# Designing a minibinder for a SprT-like protein

A tryptophan sits on a loop of our target, a SprT-like family protein from an unclassified Prevotella. Two helices of the starting design, a 63-residue minibinder, gather around its ring.

The target, possibly one domain of a larger protein: MNKITKEDIRVRYKEYNQLYFGNQLKYCKFSVQKMSWCEGMYTYKKEKDGIIEGRIWLTNDIDWTEETLREVIIHEMIHHYVKTIDRKWGGLFGHGRLFRRQCKRLKRDYGLTIRIHSRLPRINNK

The starting binder: DEESDNVDKLKSEAERISKKMPPDDKDISKLQALIEQLENGDDDDDDIIAKIIKLINKLLAQL

The predicted pose of the binder on its target:
């Protein structure tokens, strides 16, 4: 289905938070907007009191399946986890190490494969 | 591949596009200004990010 809404993300975020993250993830905002160069993106803003508000962006120019939605949404949820639960750089400023730790946990515990780099078919072209 | 900066994906794509466009292109200048606003952290980042996304889409469609 290539016509996703932010509600489609929110419902799955809540489900995956419960299933795969122990309900630990904080509130997150959601947006759907065409991004012809990527499938999903995670952004955040740090408020003056140090509270971090996250946002998950998904493109709408992909023919999404349930499996690709799950993979990409969980990918962005890992960014949210690293930013808001680990709350540290993790001692290393490469975002891949802490990200990869979560990927390993998800594979070990749930059999999920979350890719760091993925290429999904665009509606118009690969 | 990039640092965990909030805007790394946007800056990387903006740089790729800028190398292919004339340096005085008005849309490139607008793109650079929006990225500068985001880095300063003065405004609602979500609105600025949405504008940057839209402009990148426009520029990529021209290439």
């Amino acid at each position: 289905m290539n016509k996703i809404t932010k509600e489609d993300i929110r419902v799955r975020y809540k489900e995956y938070n419960q299933l795969y993250f122990g309900n630990q993830l904080k509130y997150c905002k959601f947006s759907v907007q065409k991004m012809s160069w990527c499938e999903g993106m995670y952004t955040y803003k740090k408020e003056k009191d140090g509270i971090i508000e996250g946002r998950i962006w998904l493109t709408n120019d992909i023919d999404w399946t349930e499996e690709t939605l799950r993979e990409v949404i969980i990918h962005e949820m890992i960014h949210h986890y690293v930013k808001t639960i680990d709350r540290k750089w993790g001692g290393l400023f490469g975002h891949g190490r802490l990200f990869r730790r979560q990927c390993k946990r998800l594979k070990r515990d749930y059999g999920l494969t979350i890719r760091i780099h993925s290429r999904l078919p665009r509606i118009n072209n690969k | 591949d990039e640092e965990s900066d909030n805007v790394d994906k946007l800056k990387s794509e903006a740089e790729r596009i800028s190398k292919k466009m004339p340096p005085d292109d008005k849309d490139i200048s607008k793109l650079q200004a929006l990225i500068e606003q985001l880095e300063n952290g003065d405004d609602d980042d979500d609105d600025i990010i949405a504008k940057i996304i839209k402009l990148i889409n426009k520029l990529l469609a021209q290439l």

All structures and outcomes here are computed, and none has been confirmed by experiment.

That tryptophan is the target's W37, contacted by binder L10 and E13 on helix 1 and I53, I56 and L60 on helix 3. Each step changes the binder and is compared with the reference, the best design so far.

## Helix 3 and the tryptophan loop

Step 1. Is N57D+L60T predicted to make a better, worse or equivalent binder?

Result: worse. On helix 3, N57 hydrogen-bonds to the backbone of target K34. D57 trades that for a salt bridge with K34 and a hydrogen bond to target S36, while the smaller T60 loses leucine's contact with W37 and only grazes S36. The new polar contacts apparently do not repay the losses.

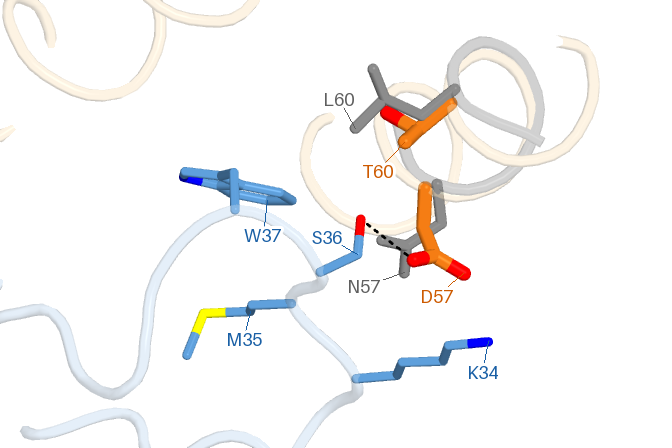
N57D+L60T beside target K34, S36 and W37, with old side chains in gray, new ones in orange and target residues in blue. Each close-up shows one of several predicted models, with close polar atoms joined by dashes; some don't hold up in repeat predictions, and the text doesn't count them.

Step 2. Does E3N+N57Y give the target a stronger predicted partner?

Result: no, a far weaker one. E3, in the binder's N-terminal loop, only brushes target H95, while N57 has its bond to K34. The variant cannot be placed reliably, so the contacts do not show which change hurts.

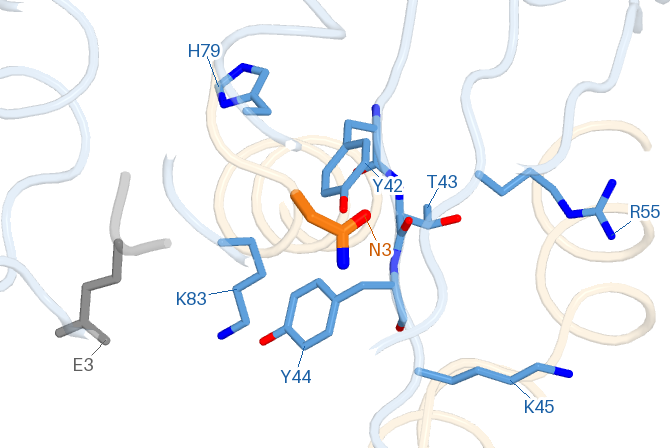
E3N laid onto the reference pose, near target Y42, Y44 and K45.

Step 3. Would E3L+I53Y be a setback for predicted binding?

Result: yes, a large one, with no dependable pose. I53 nestles among target Q33, M35, W37 and W57. Tyrosine may be too bulky there, though the loop change clouds the comparison.

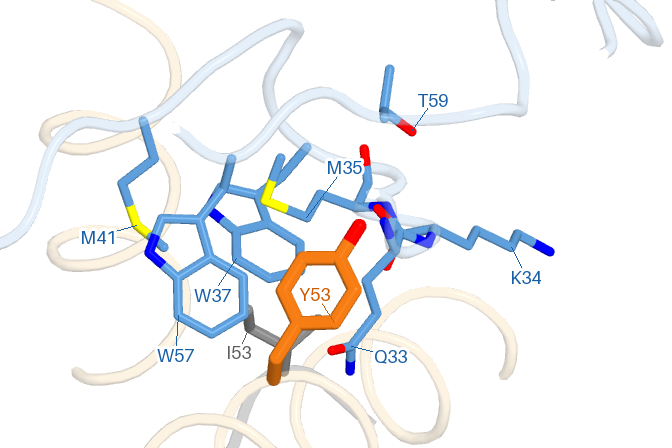
I53Y laid onto the reference pose, among target Q33, M35, W37 and W57.

Step 4. How does I53L fare in the prediction: better, worse or equivalent?

Result: far worse, and the binder's position becomes uncertain. Leucine matches isoleucine in size and greasiness but branches one carbon farther out. The patch between target M35, W37 and W57 therefore seems to select for shape.

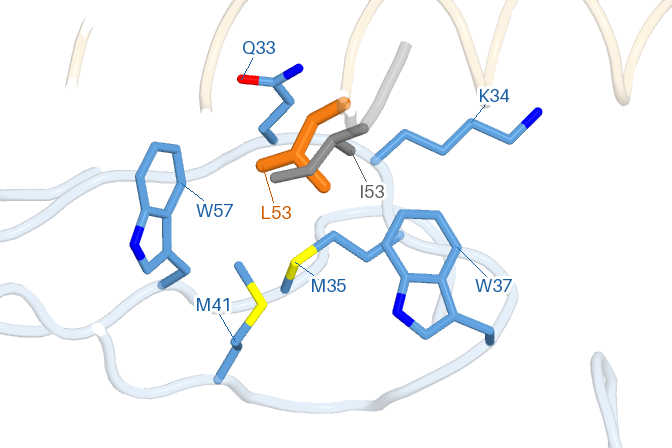
I53L among target Q33, M35, W37 and W57.

## Along the target's strands

Step 5. Is N6T expected to give the target a stronger partner?

Result: no, a weaker one. N6, on helix 1, just reaches target Y42, and the threonine variant has no trustworthy pose. Threonine's branch close to the backbone may fit poorly here.

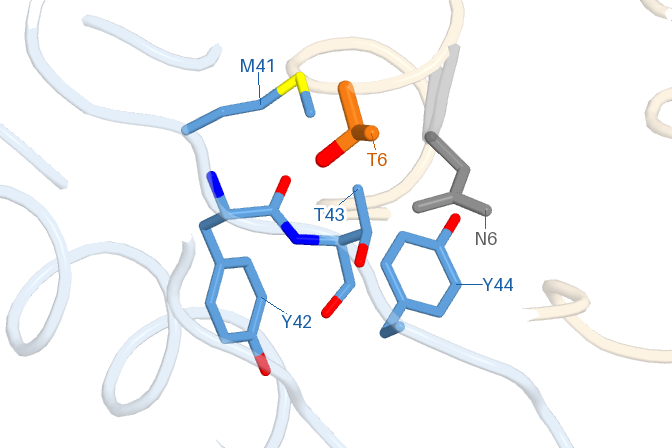
N6T laid onto the reference pose, beside target M41, Y42 and T43.

Step 6. Would L10A+I49L set predicted binding back?

Result: yes, badly, leaving no reliable pose. L10 rests against target W37, and I49, on helix 3, against target T43 and W57. Shortening one hydrophobic side chain and reshaping the other could each loosen the fit.

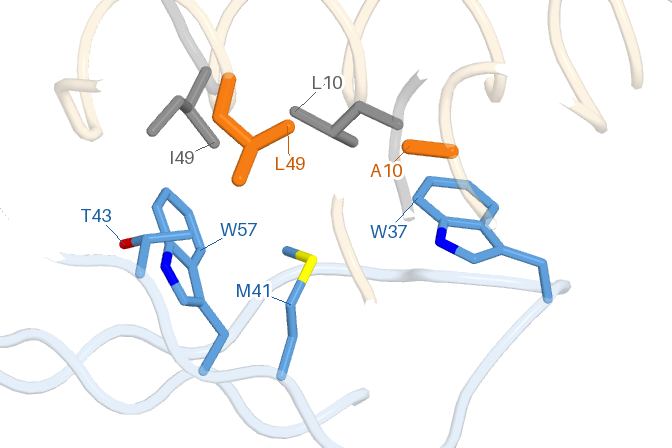
L10A+I49L with target W37, M41, T43 and W57.

Step 7. Is N6G+D46P modelled as better, worse or equivalent?

Result: far better, and it becomes the reference. G6 makes a backbone-to-backbone hydrogen bond with target Y42, probably because having no side chain allows a closer approach than asparagine or threonine does.

On helix 3, D46 forms salt bridges with target K45 and R55 but also sits near the like-charged target E53. P46 gives up both the attraction and the repulsion and lies against K45 and R55; proline also suits the start of a helix. Binder D43 gains contact with target K46. The two changes share the credit.

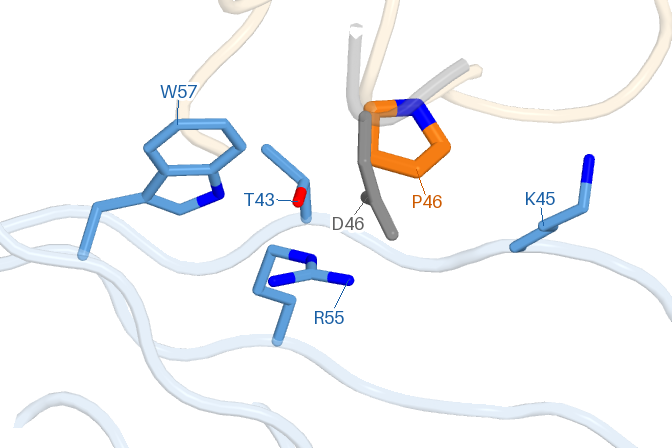
D46P beside target T43, K45, R55 and W57.

Step 8. Does I49R+A50G make a stronger predicted partner?

Result: no, a weaker one. R49 keeps contact with target W57 and hydrogen-bonds to T43, but brings positive charge near target R55. G50 retains alanine's backbone bond to target Q33, though glycine tends to loosen a helix. The pose shifts, and binder D43 loses target Y44 and K46, which new N-terminal contacts apparently cannot offset.

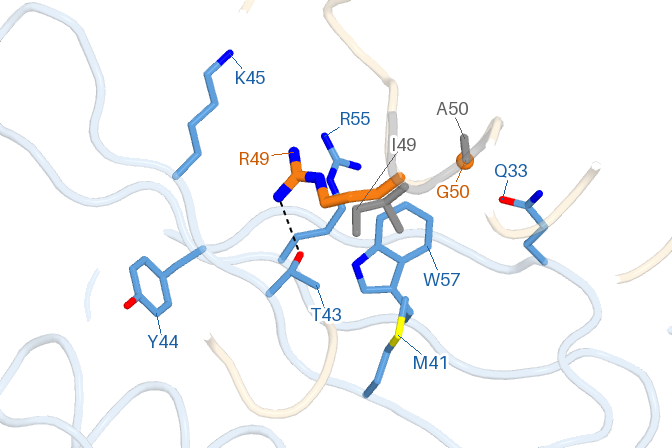
I49R+A50G near target Q33, T43, R55 and W57.

Step 9. Would E2Y+L10R be a move backward in the prediction?

Result: yes, a large one, and the pose is unresolved. The changes remove loop residue E2's salt bridge with target R100 and put a charge where L10 meets target W37 and M41. Alongside step 6, this suggests that leucine matters, though it is never changed alone.

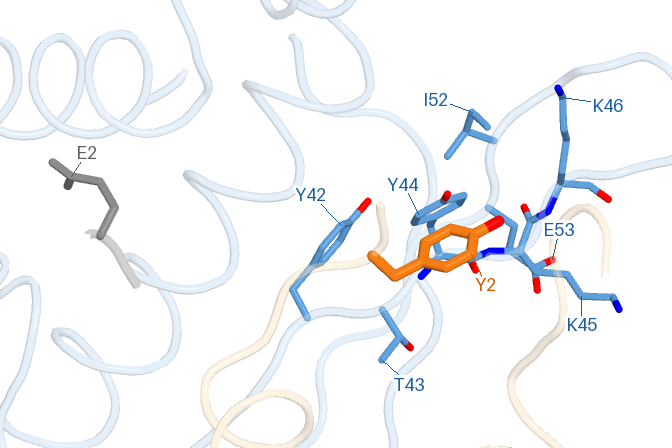
E2Y laid onto the reference pose, near target Y44, K45 and K46.

Step 10. Does D5I+I49F come out as a better, worse or equivalent predicted binder?

Result: far worse. On helix 1, I5 only skims the target, as D5 does. F49 extends from target W57 to T43 and K45, but the binder shifts and its D43 loses target Y44, K45 and K46. As with arginine, a larger residue at 49 may push the neighbouring loop away.

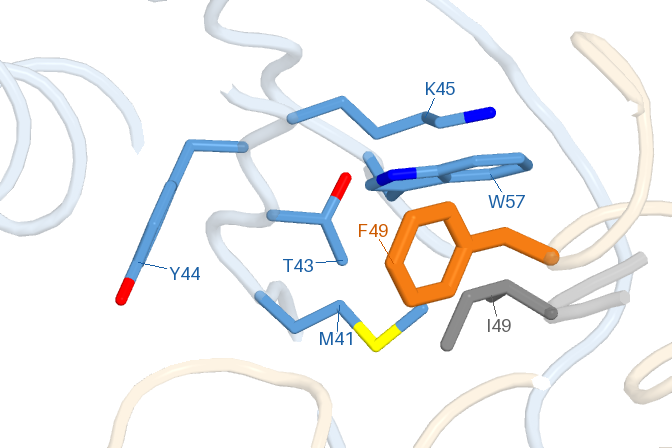
I49F beside target T43, K45 and W57.

## Around the two tryptophans

Step 11. Does I53Y alone give a stronger predicted partner?

Result: no, a far weaker one, without a credible pose. Tyrosine is thus enough to do the damage, supporting the idea that the space between target M35, W37 and W57 is shaped for isoleucine.

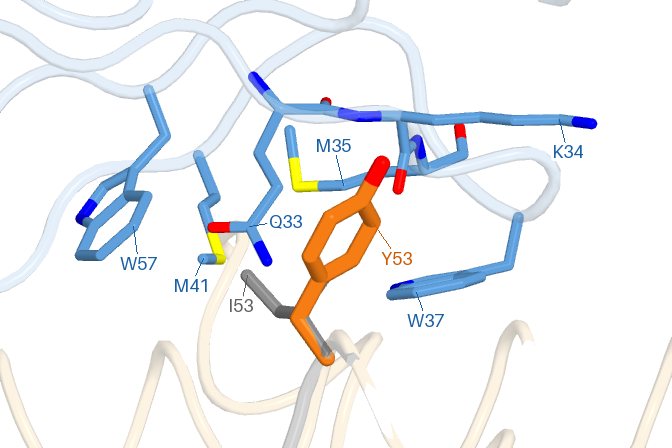
I53Y laid onto the reference pose, with target Q33, M35, W37 and W57.

Step 12. Would K9Y+E13R be a setback for modelled binding?

Result: yes, binding is predicted to worsen. On helix 1, K9 touches target C38 and hydrogen-bonds to the backbone of G40. Y9 abandons both for target W37, which R13 contacts just as E13 does. Binder E3 and N57 gain hydrogen bonds, but D43 again loses target Y44 and K46. Lysine's reach to the backbone may be worth more than another ring beside W37.

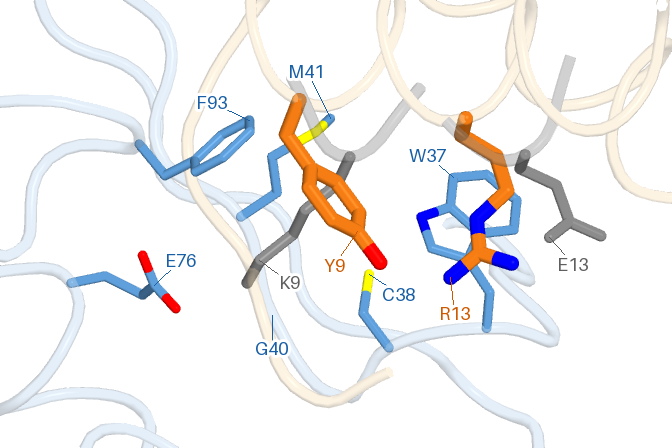
K9Y+E13R near target W37, C38 and G40.

Step 13. Is A50L predicted to be better, worse or equivalent?

Result: better, and it is carried forward as the reference. A50 meets target Q33 through a backbone hydrogen bond, whereas L50 leans against that residue. The larger side chain probably covers more surface while still favoring a helix.

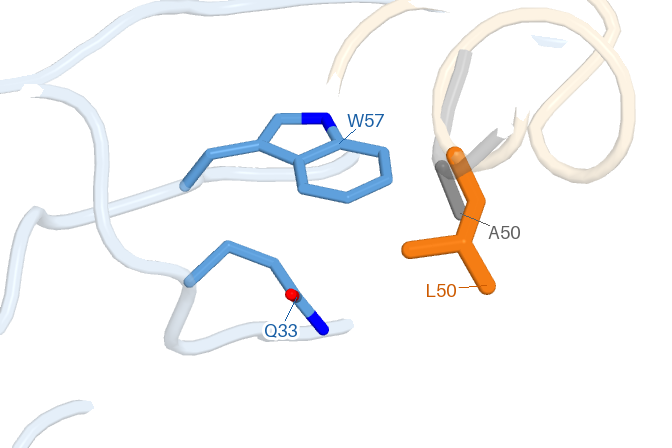
A50L beside target Q33 and W57.

Step 14. Is I53Y+N57E expected to make a stronger partner?

Result: no, a far weaker one that cannot be docked with confidence. Tyrosine again replaces the isoleucine, whose neighbours now include target M41. Glutamate cannot donate a side-chain hydrogen bond to target K34's backbone as asparagine can, but I53Y alone could explain the drop.

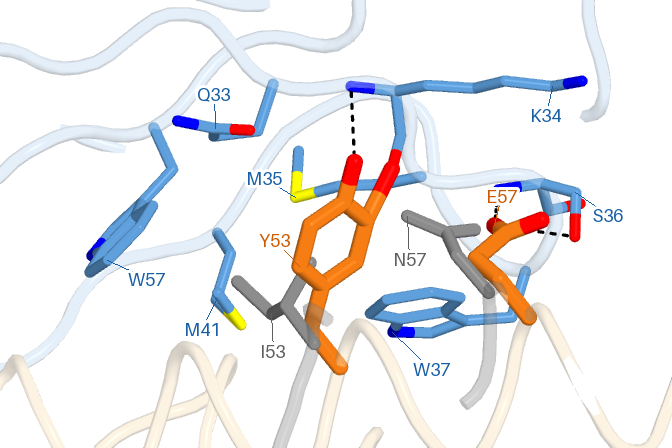
I53Y+N57E laid onto the reference pose, near target K34, M35, W37 and W57.

## The N-terminal loop and the base of helix 3

Step 15. Would E2K move predicted binding backward?

Result: no, it stands about still, and the reference stays. E2 touches target G96 and forms a salt bridge with R100. K2 instead lies against target W89 and makes a backbone hydrogen bond to Y44. The loop seems to have comparable alternative resting places.

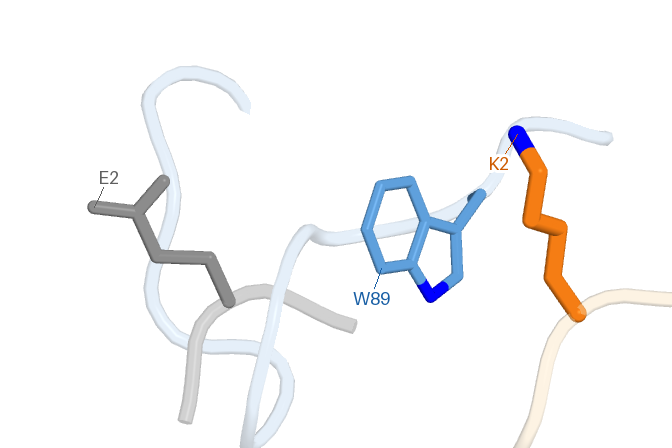
E2K near target W89, with the old binder laid onto the new pose.

Step 16. Is E3N+I49V a better, worse or equivalent binder in the prediction?

Result: better, and both changes are kept. Position 3 leaves target H95 for a backbone hydrogen bond to W89. V49 drops the contact with target T43 but keeps W57, retaining isoleucine's branching in a smaller side chain. Binder E2 gains target W89, and D8 gains contact and a backbone hydrogen bond with target F93. Neither change is isolated, but E3N's presence here points to N57Y as the likelier problem in step 2.

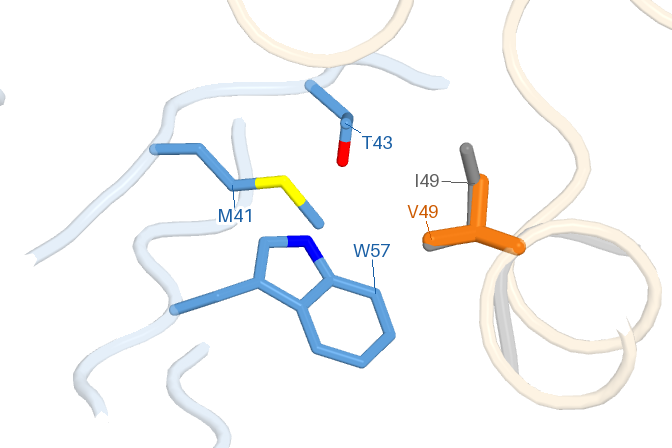
I49V beside target M41, T43 and W57.

## What this target wants

The best design carries E3N+N6G+D46P+I49V+A50L. It has a confidently modelled interface and is predicted to bind far better than the start.

Its sequence: DENSDGVDKLKSEAERISKKMPPDDKDISKLQALIEQLENGDDDDPDIVLKIIKLINKLLAQL

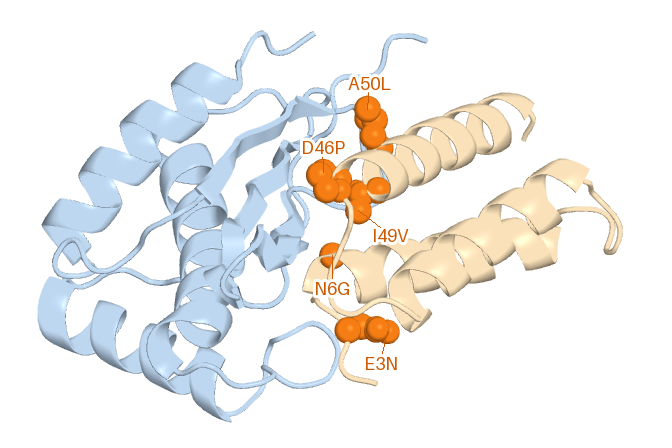
The final complex, with the target in pale blue, the binder in pale orange and the changed side chains as orange spheres.

The predictions favor a closely fitted hydrophobic centre. The clearest requirement is isoleucine at binder position 53, against target M35, W37, M41 and W57. Binder L10, I56 and L60 surround W37, while a compact, branched residue at 49 meets W57 and leucine at 50 covers target Q33.

Around that centre, they favor hydrogen bonds to the target's backbone: binder G6 to Y42, K9 to G40, D8 to F93, D43 to K46, D44 to Y44 and N57 to K34. Glycine at 6 with proline at 46 gives the largest predicted gain, while position 2 accepts either charge.

Avoid leucine or tyrosine at 53 and threonine at 6. On weaker evidence from paired changes, also avoid bulk or charge at 49, replacing L10 or N57, and anything that pulls binder D43 away from the target's strand.